Nanobody substitutions against an acylphosphatase

Target, acylphosphatase from Saccharospirillaceae: MLCMKAWVYGKVQGVGYRMYCRKRARELGVAGYAQNLPDGRVEVLMYGEEDALSAMIDSLHEGPRFSQVLGVDVERVSTGETPPQGFMTG

Starting nanobody (VHH): EVQLQESGGGLVQAGGSLRLSCAASGSIANAFAAGWYRQAPGKQREVVAVIKSSGSTNYVDSVKGRFTISRDNAKNTVYLQMNSLKPEDTAVYYCNVKPRRSLVDSEWGKGTLVTVSS

The site spans target helix residues from E50 to E62, loop residues K11, Q68 and V69, and strand residues including M4, Y9, L70 and V74. All structures and outcomes here are model predictions, untested by experiment. Numbering is sequential along each chain, without an antibody scheme. Each variant is made from and compared with the reference, the best design so far. Substitutions are always in the binder.

1. Does L103Q in CDR3 improve binding? Prediction: No, it binds worse. The leucine packs against target M4, E50, L53 and S54, and a polar amide probably suits this partly hydrophobic patch less well. The variant's pose is too uncertain to assign new contacts.

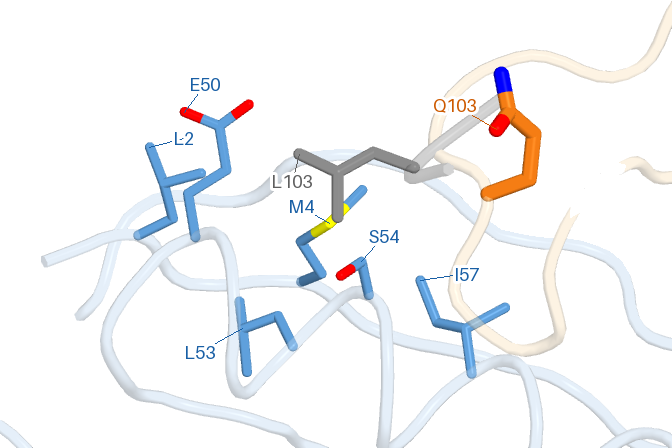
L103Q laid onto the earlier design's pose, with the old side chain gray, the new one orange, and target residues including M4, L53 and S54 blue. Throughout, dashed lines are the polar contacts of just the one model drawn; the text goes by what most predictions agree on, which may be fewer bonds.

2. What do F32L in CDR1 and R101K in CDR3 do to the interaction? Prediction: Nothing notable; it holds. Binder residue 32 shifts from target H61 and E62 to D58 and H61. K101 keeps a backbone hydrogen bond to target D58 but loses arginine's salt bridge and its packing on target S54 and A55. The reference stays.

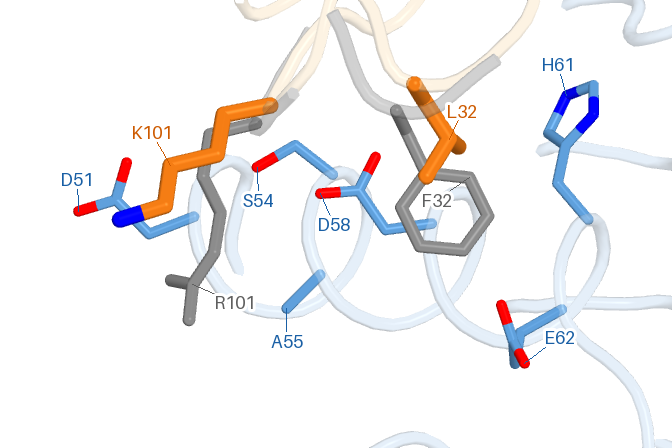
F32L and R101K near target S54, D58, H61 and E62.

3. Is R100K in CDR3 a help, a hindrance or neither? Prediction: Neither, really. Both positive side chains only graze target D58, so little changes.

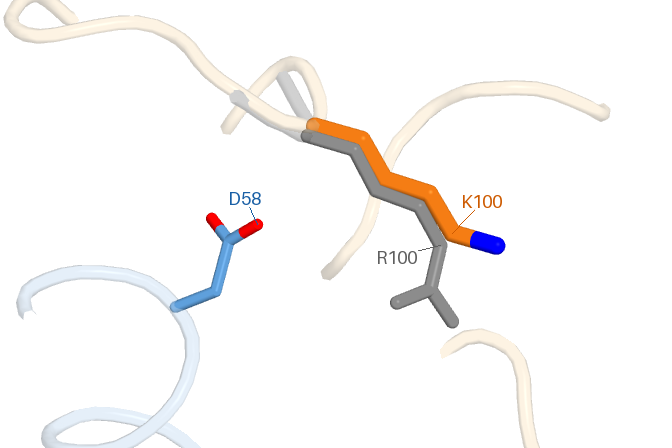
R100K beside target D58.

4. Do F32R and the CDR2 substitution Y59E improve binding? Prediction: Yes, binding goes up greatly. Where phenylalanine lay against target H61 and E62, arginine forms a salt bridge with target D58, hydrogen-bonds to S54 and packs on S54 and I57. Binder R101 gives up its bonds to D58, while binder D61 gains a salt bridge to target K11. Binder residue 59 only brushes target L70 either way, making arginine the likelier contributor, though neither substitution is tested alone. Both enter the reference.

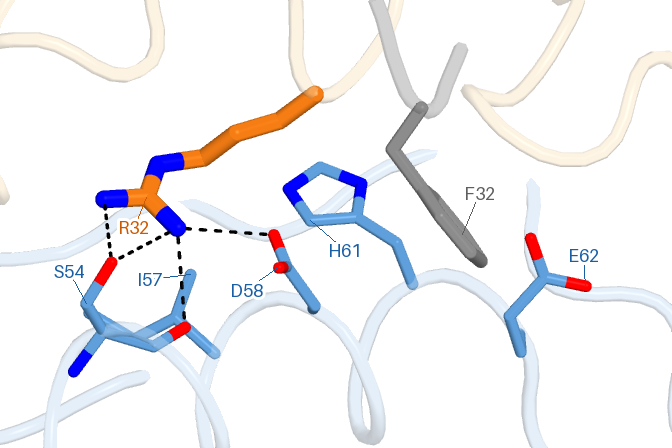
F32R among target S54, I57, D58, H61 and E62.

5. What does V104L in CDR3 do to the interaction? Prediction: It stays about the same. Leucine keeps valine's contacts with target V74 and E75 and also reaches M4, without evident benefit.

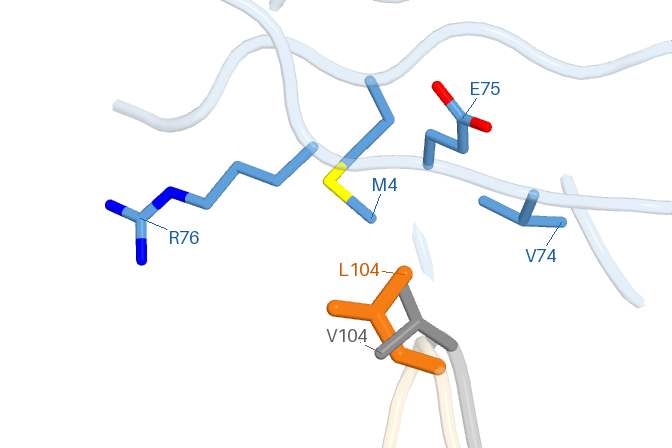
V104L near target M4, V74 and E75.

6. What is the verdict on S53R in CDR2? Prediction: A help. Serine hardly reaches target E62, whereas the long, positive arginine forms a salt bridge with target D58, plausibly explaining the gain. R53 joins the reference.

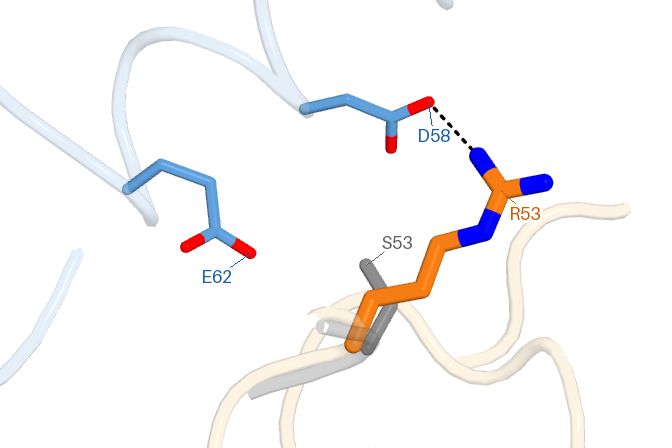
S53R with target D58 and E62.

7. Do L103W and V104I make the nanobody bind better? Prediction: No, it binds far worse. Tryptophan keeps leucine's contacts with target M4, L53, S54 and I57 and adds L2, but isoleucine loses valine's hold on target V74 and E75. The bulkier pair may fit poorly, though neither can be blamed alone.

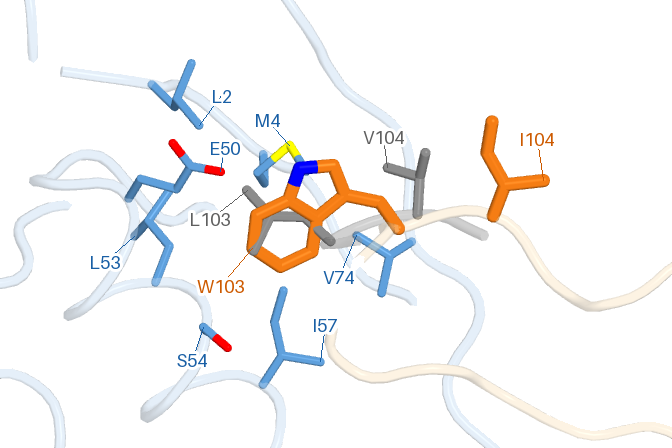
L103W and V104I near target L2, M4, L53, I57 and V74.

8. How do R53V and L103D affect the interaction? Prediction: They loosen it greatly. Valine cannot keep the salt bridge to target D58, and aspartate loses leucine's packing on target M4, L53, S54 and I57. Burying a charge in that patch is probably unfavorable, but both losses may contribute.

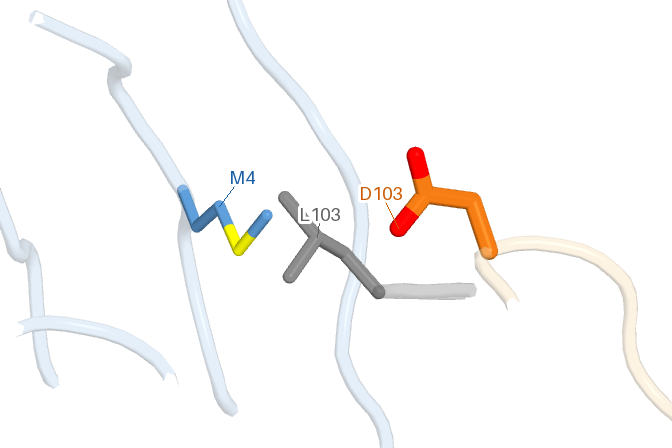
L103D near target M4, with the old binder laid onto the new pose.

9. Are S56I and N58L in CDR2 a help, a hindrance or neither? Prediction: A major hindrance. Isoleucine loses serine's faint contact with target E62, while leucine keeps asparagine's contact with target Q68 and adds L70. Binder K52 loses its hold on target E62, and binder R53 its salt bridge, suggesting that the hydrophobic pair unsettles the loop's polar contacts.

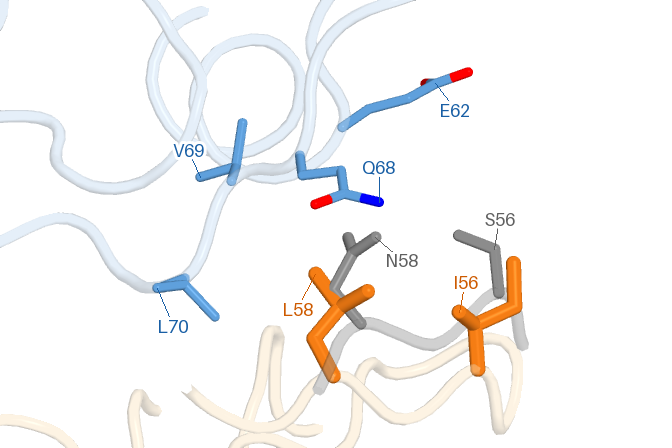
S56I and N58L near target E62, Q68, V69 and L70.

10. Do K98S in CDR3 and V104L improve binding? Prediction: No, it drops sharply. Lysine lies against target H61, which the short serine scarcely reaches. Leucine now only skims target M4 and V74, losing valine's firmer packing on V74 and E75. V104L alone is neutral on an earlier reference, so suspicion falls on K98S, without proof.

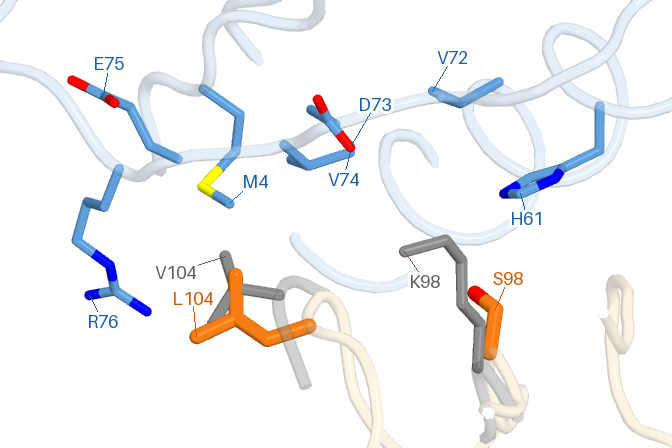
K98S and V104L near target M4, H61, V74 and E75.

11. What do V50Y and S56R, both in CDR2, do to the interaction? Prediction: Nothing notable. Tyrosine extends valine's packing on target L70 to V69 and G71 and hydrogen-bonds to H61. Arginine replaces serine's faint contact with hydrogen bonds to the target backbone at E62, G63, P64 and S67, while binder K52 loses its bond to E62. The contacts do not explain the lack of gain, and the reference stays.

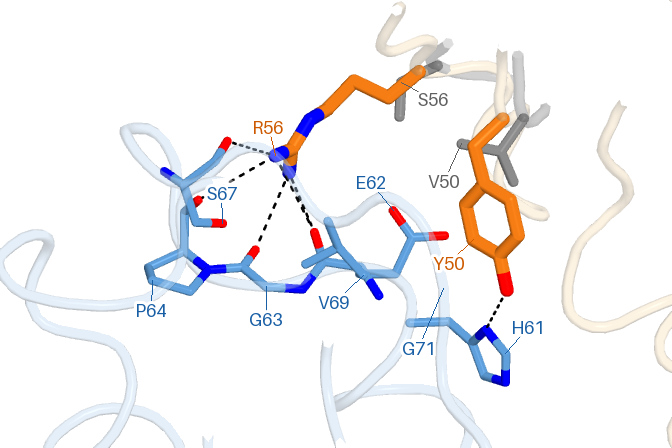
V50Y and S56R near target H61, E62, G63, P64, S67 and V69.

12. Where does N58K fall: help, hindrance or neither? Prediction: A large hindrance. Lysine packs on target Q68 just as asparagine does, but binder K52 loses packing on target E62, and binder S54 loses its hydrogen bonds to it. The longer side chain may shift CDR2.

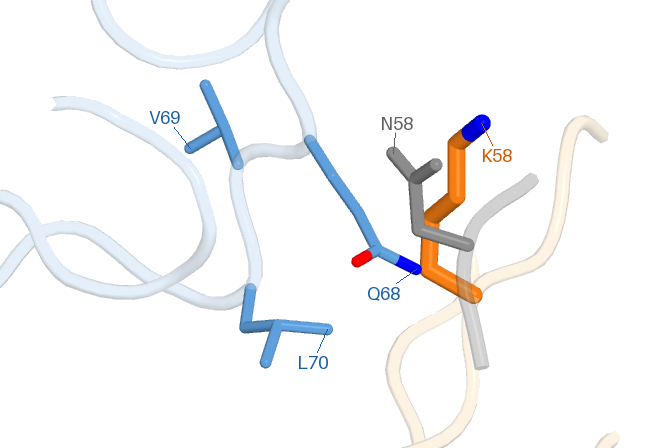
N58K beside target Q68, V69 and L70.

13. Do E59G and R100L strengthen binding? Prediction: No, it is far weaker. Binder residue 59 remains at the fringe of target L70. In this reference, binder R100 has a salt bridge to target D58, which leucine replaces with packing alone, and binder R53 loses its bridge too. Poorer charge pairing is a plausible cause, although glycine could also loosen the backbone.

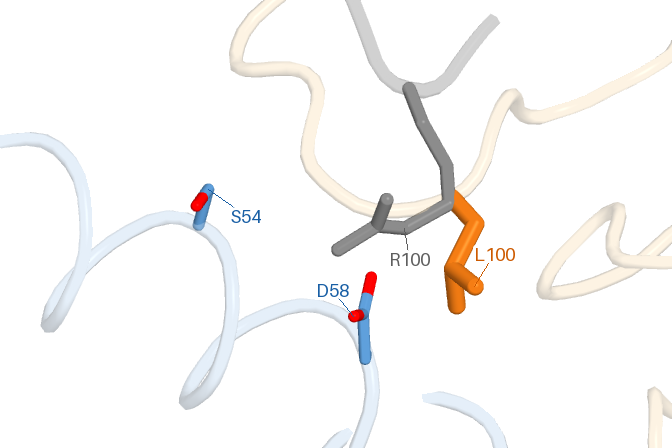
R100L near target S54 and D58.

14. What do S56N and V104S do to the interaction? Prediction: They tighten it. Asparagine, like serine, just grazes target E62, and S104 keeps valine's contact with target V74 but not E75. These contacts hardly explain the gain, which may be indirect: binder K52 trades a hydrogen bond to the backbone of target E62 for one to V69, and binder R53 gains a backbone bond to E62. Both substitutions enter the reference.

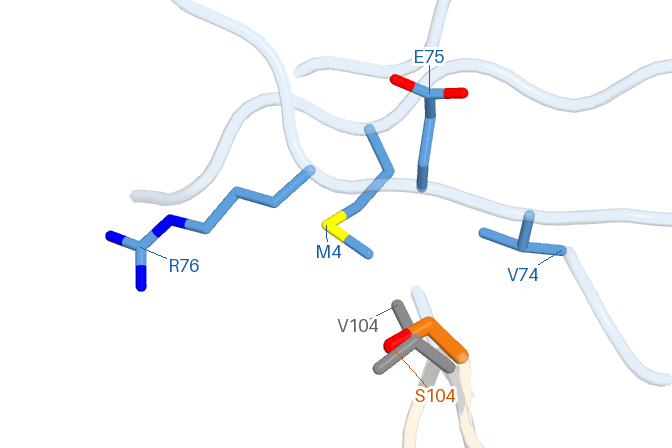
V104S near target M4, V74 and E75.

15. Does A33N in CDR1 help, hinder or do neither? Prediction: It hinders greatly. Alanine's packing on target H61 becomes a hydrogen bond, but binder K52 loses its bond to the H61 backbone, and framework residues Y37 and V47 lose target Y9. Despite new contacts elsewhere, the larger side chain seems to disturb the fit.

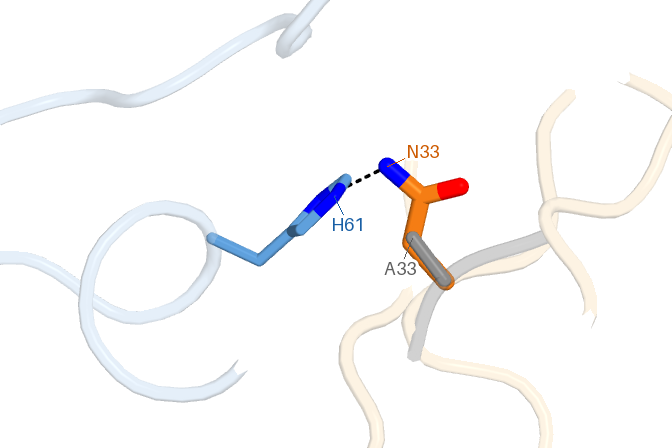
A33N beside target H61.

16. Do R32G and the CDR2 substitution K52P improve binding? Prediction: No, it falls steeply. Glycine loses all of arginine's contacts with target S54, I57, D58 and H61. Proline still touches target E62 but lacks lysine's hydrogen bonds to the backbone of target H61 and V69. Either loss could be costly, and both substitutions may also reshape their loops.

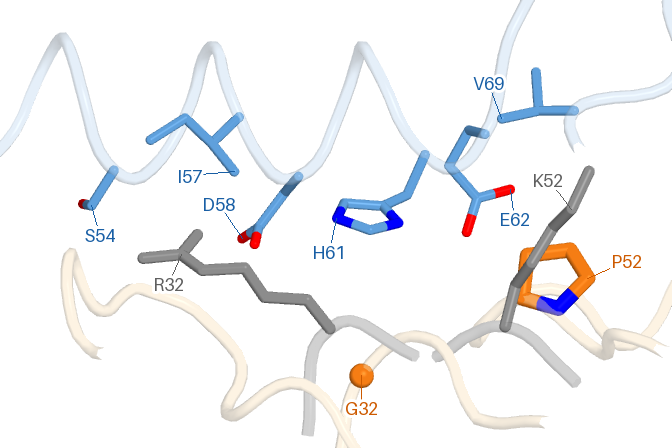
R32G and K52P near target S54, I57, D58, H61, E62 and V69.

The best design is variant 14, carrying F32R, S53R, S56N, Y59E and V104S. It is predicted to bind far better than the start, with a confidently modelled interface.

Final sequence: EVQLQESGGGLVQAGGSLRLSCAASGSIANARAAGWYRQAPGKQREVVAVIKRSGNTNEVDSVKGRFTISRDNAKNTVYLQMNSLKPEDTAVYYCNVKPRRSLSDSEWGKGTLVTVSS

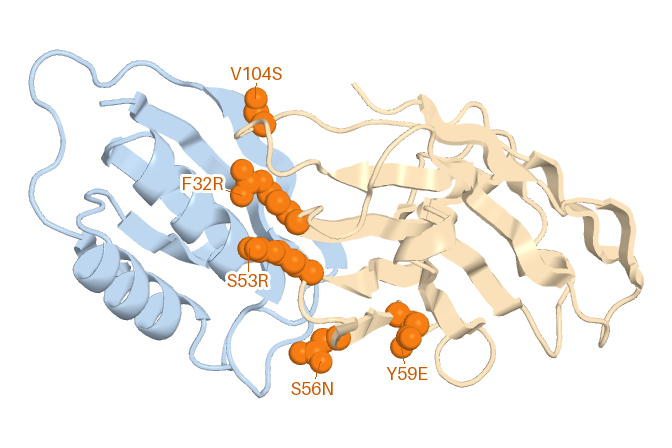
The final complex, with the target pale blue, the binder pale orange and side chains that differ from the start as orange spheres.

Against this target, the predictions favor positive side chains around D58, supplied by binder R32, R53 and R100, and a medium hydrophobic residue, binder L103, on the M4, L53 and I57 patch. Target H61 is best met by a small binder A33 alongside the long lysines K52 and K98. Target E62 and Q68 suit a polar CDR2 that retains binder S54 and N58. The binder framework adds Y37 and V47 against target Y9, and D61 against target K11. Binder position 104 tolerates a small serine.

The predictions argue against glutamine at binder position 103, lysine at 58 and asparagine at 33. With less certainty, because the substitutions come in pairs, they also disfavor charge or extra bulk at 103, hydrophobic residues at 56 and 58, and removing the positive side chains facing target D58 and H61. Extra contacts alone do not ensure better predicted binding.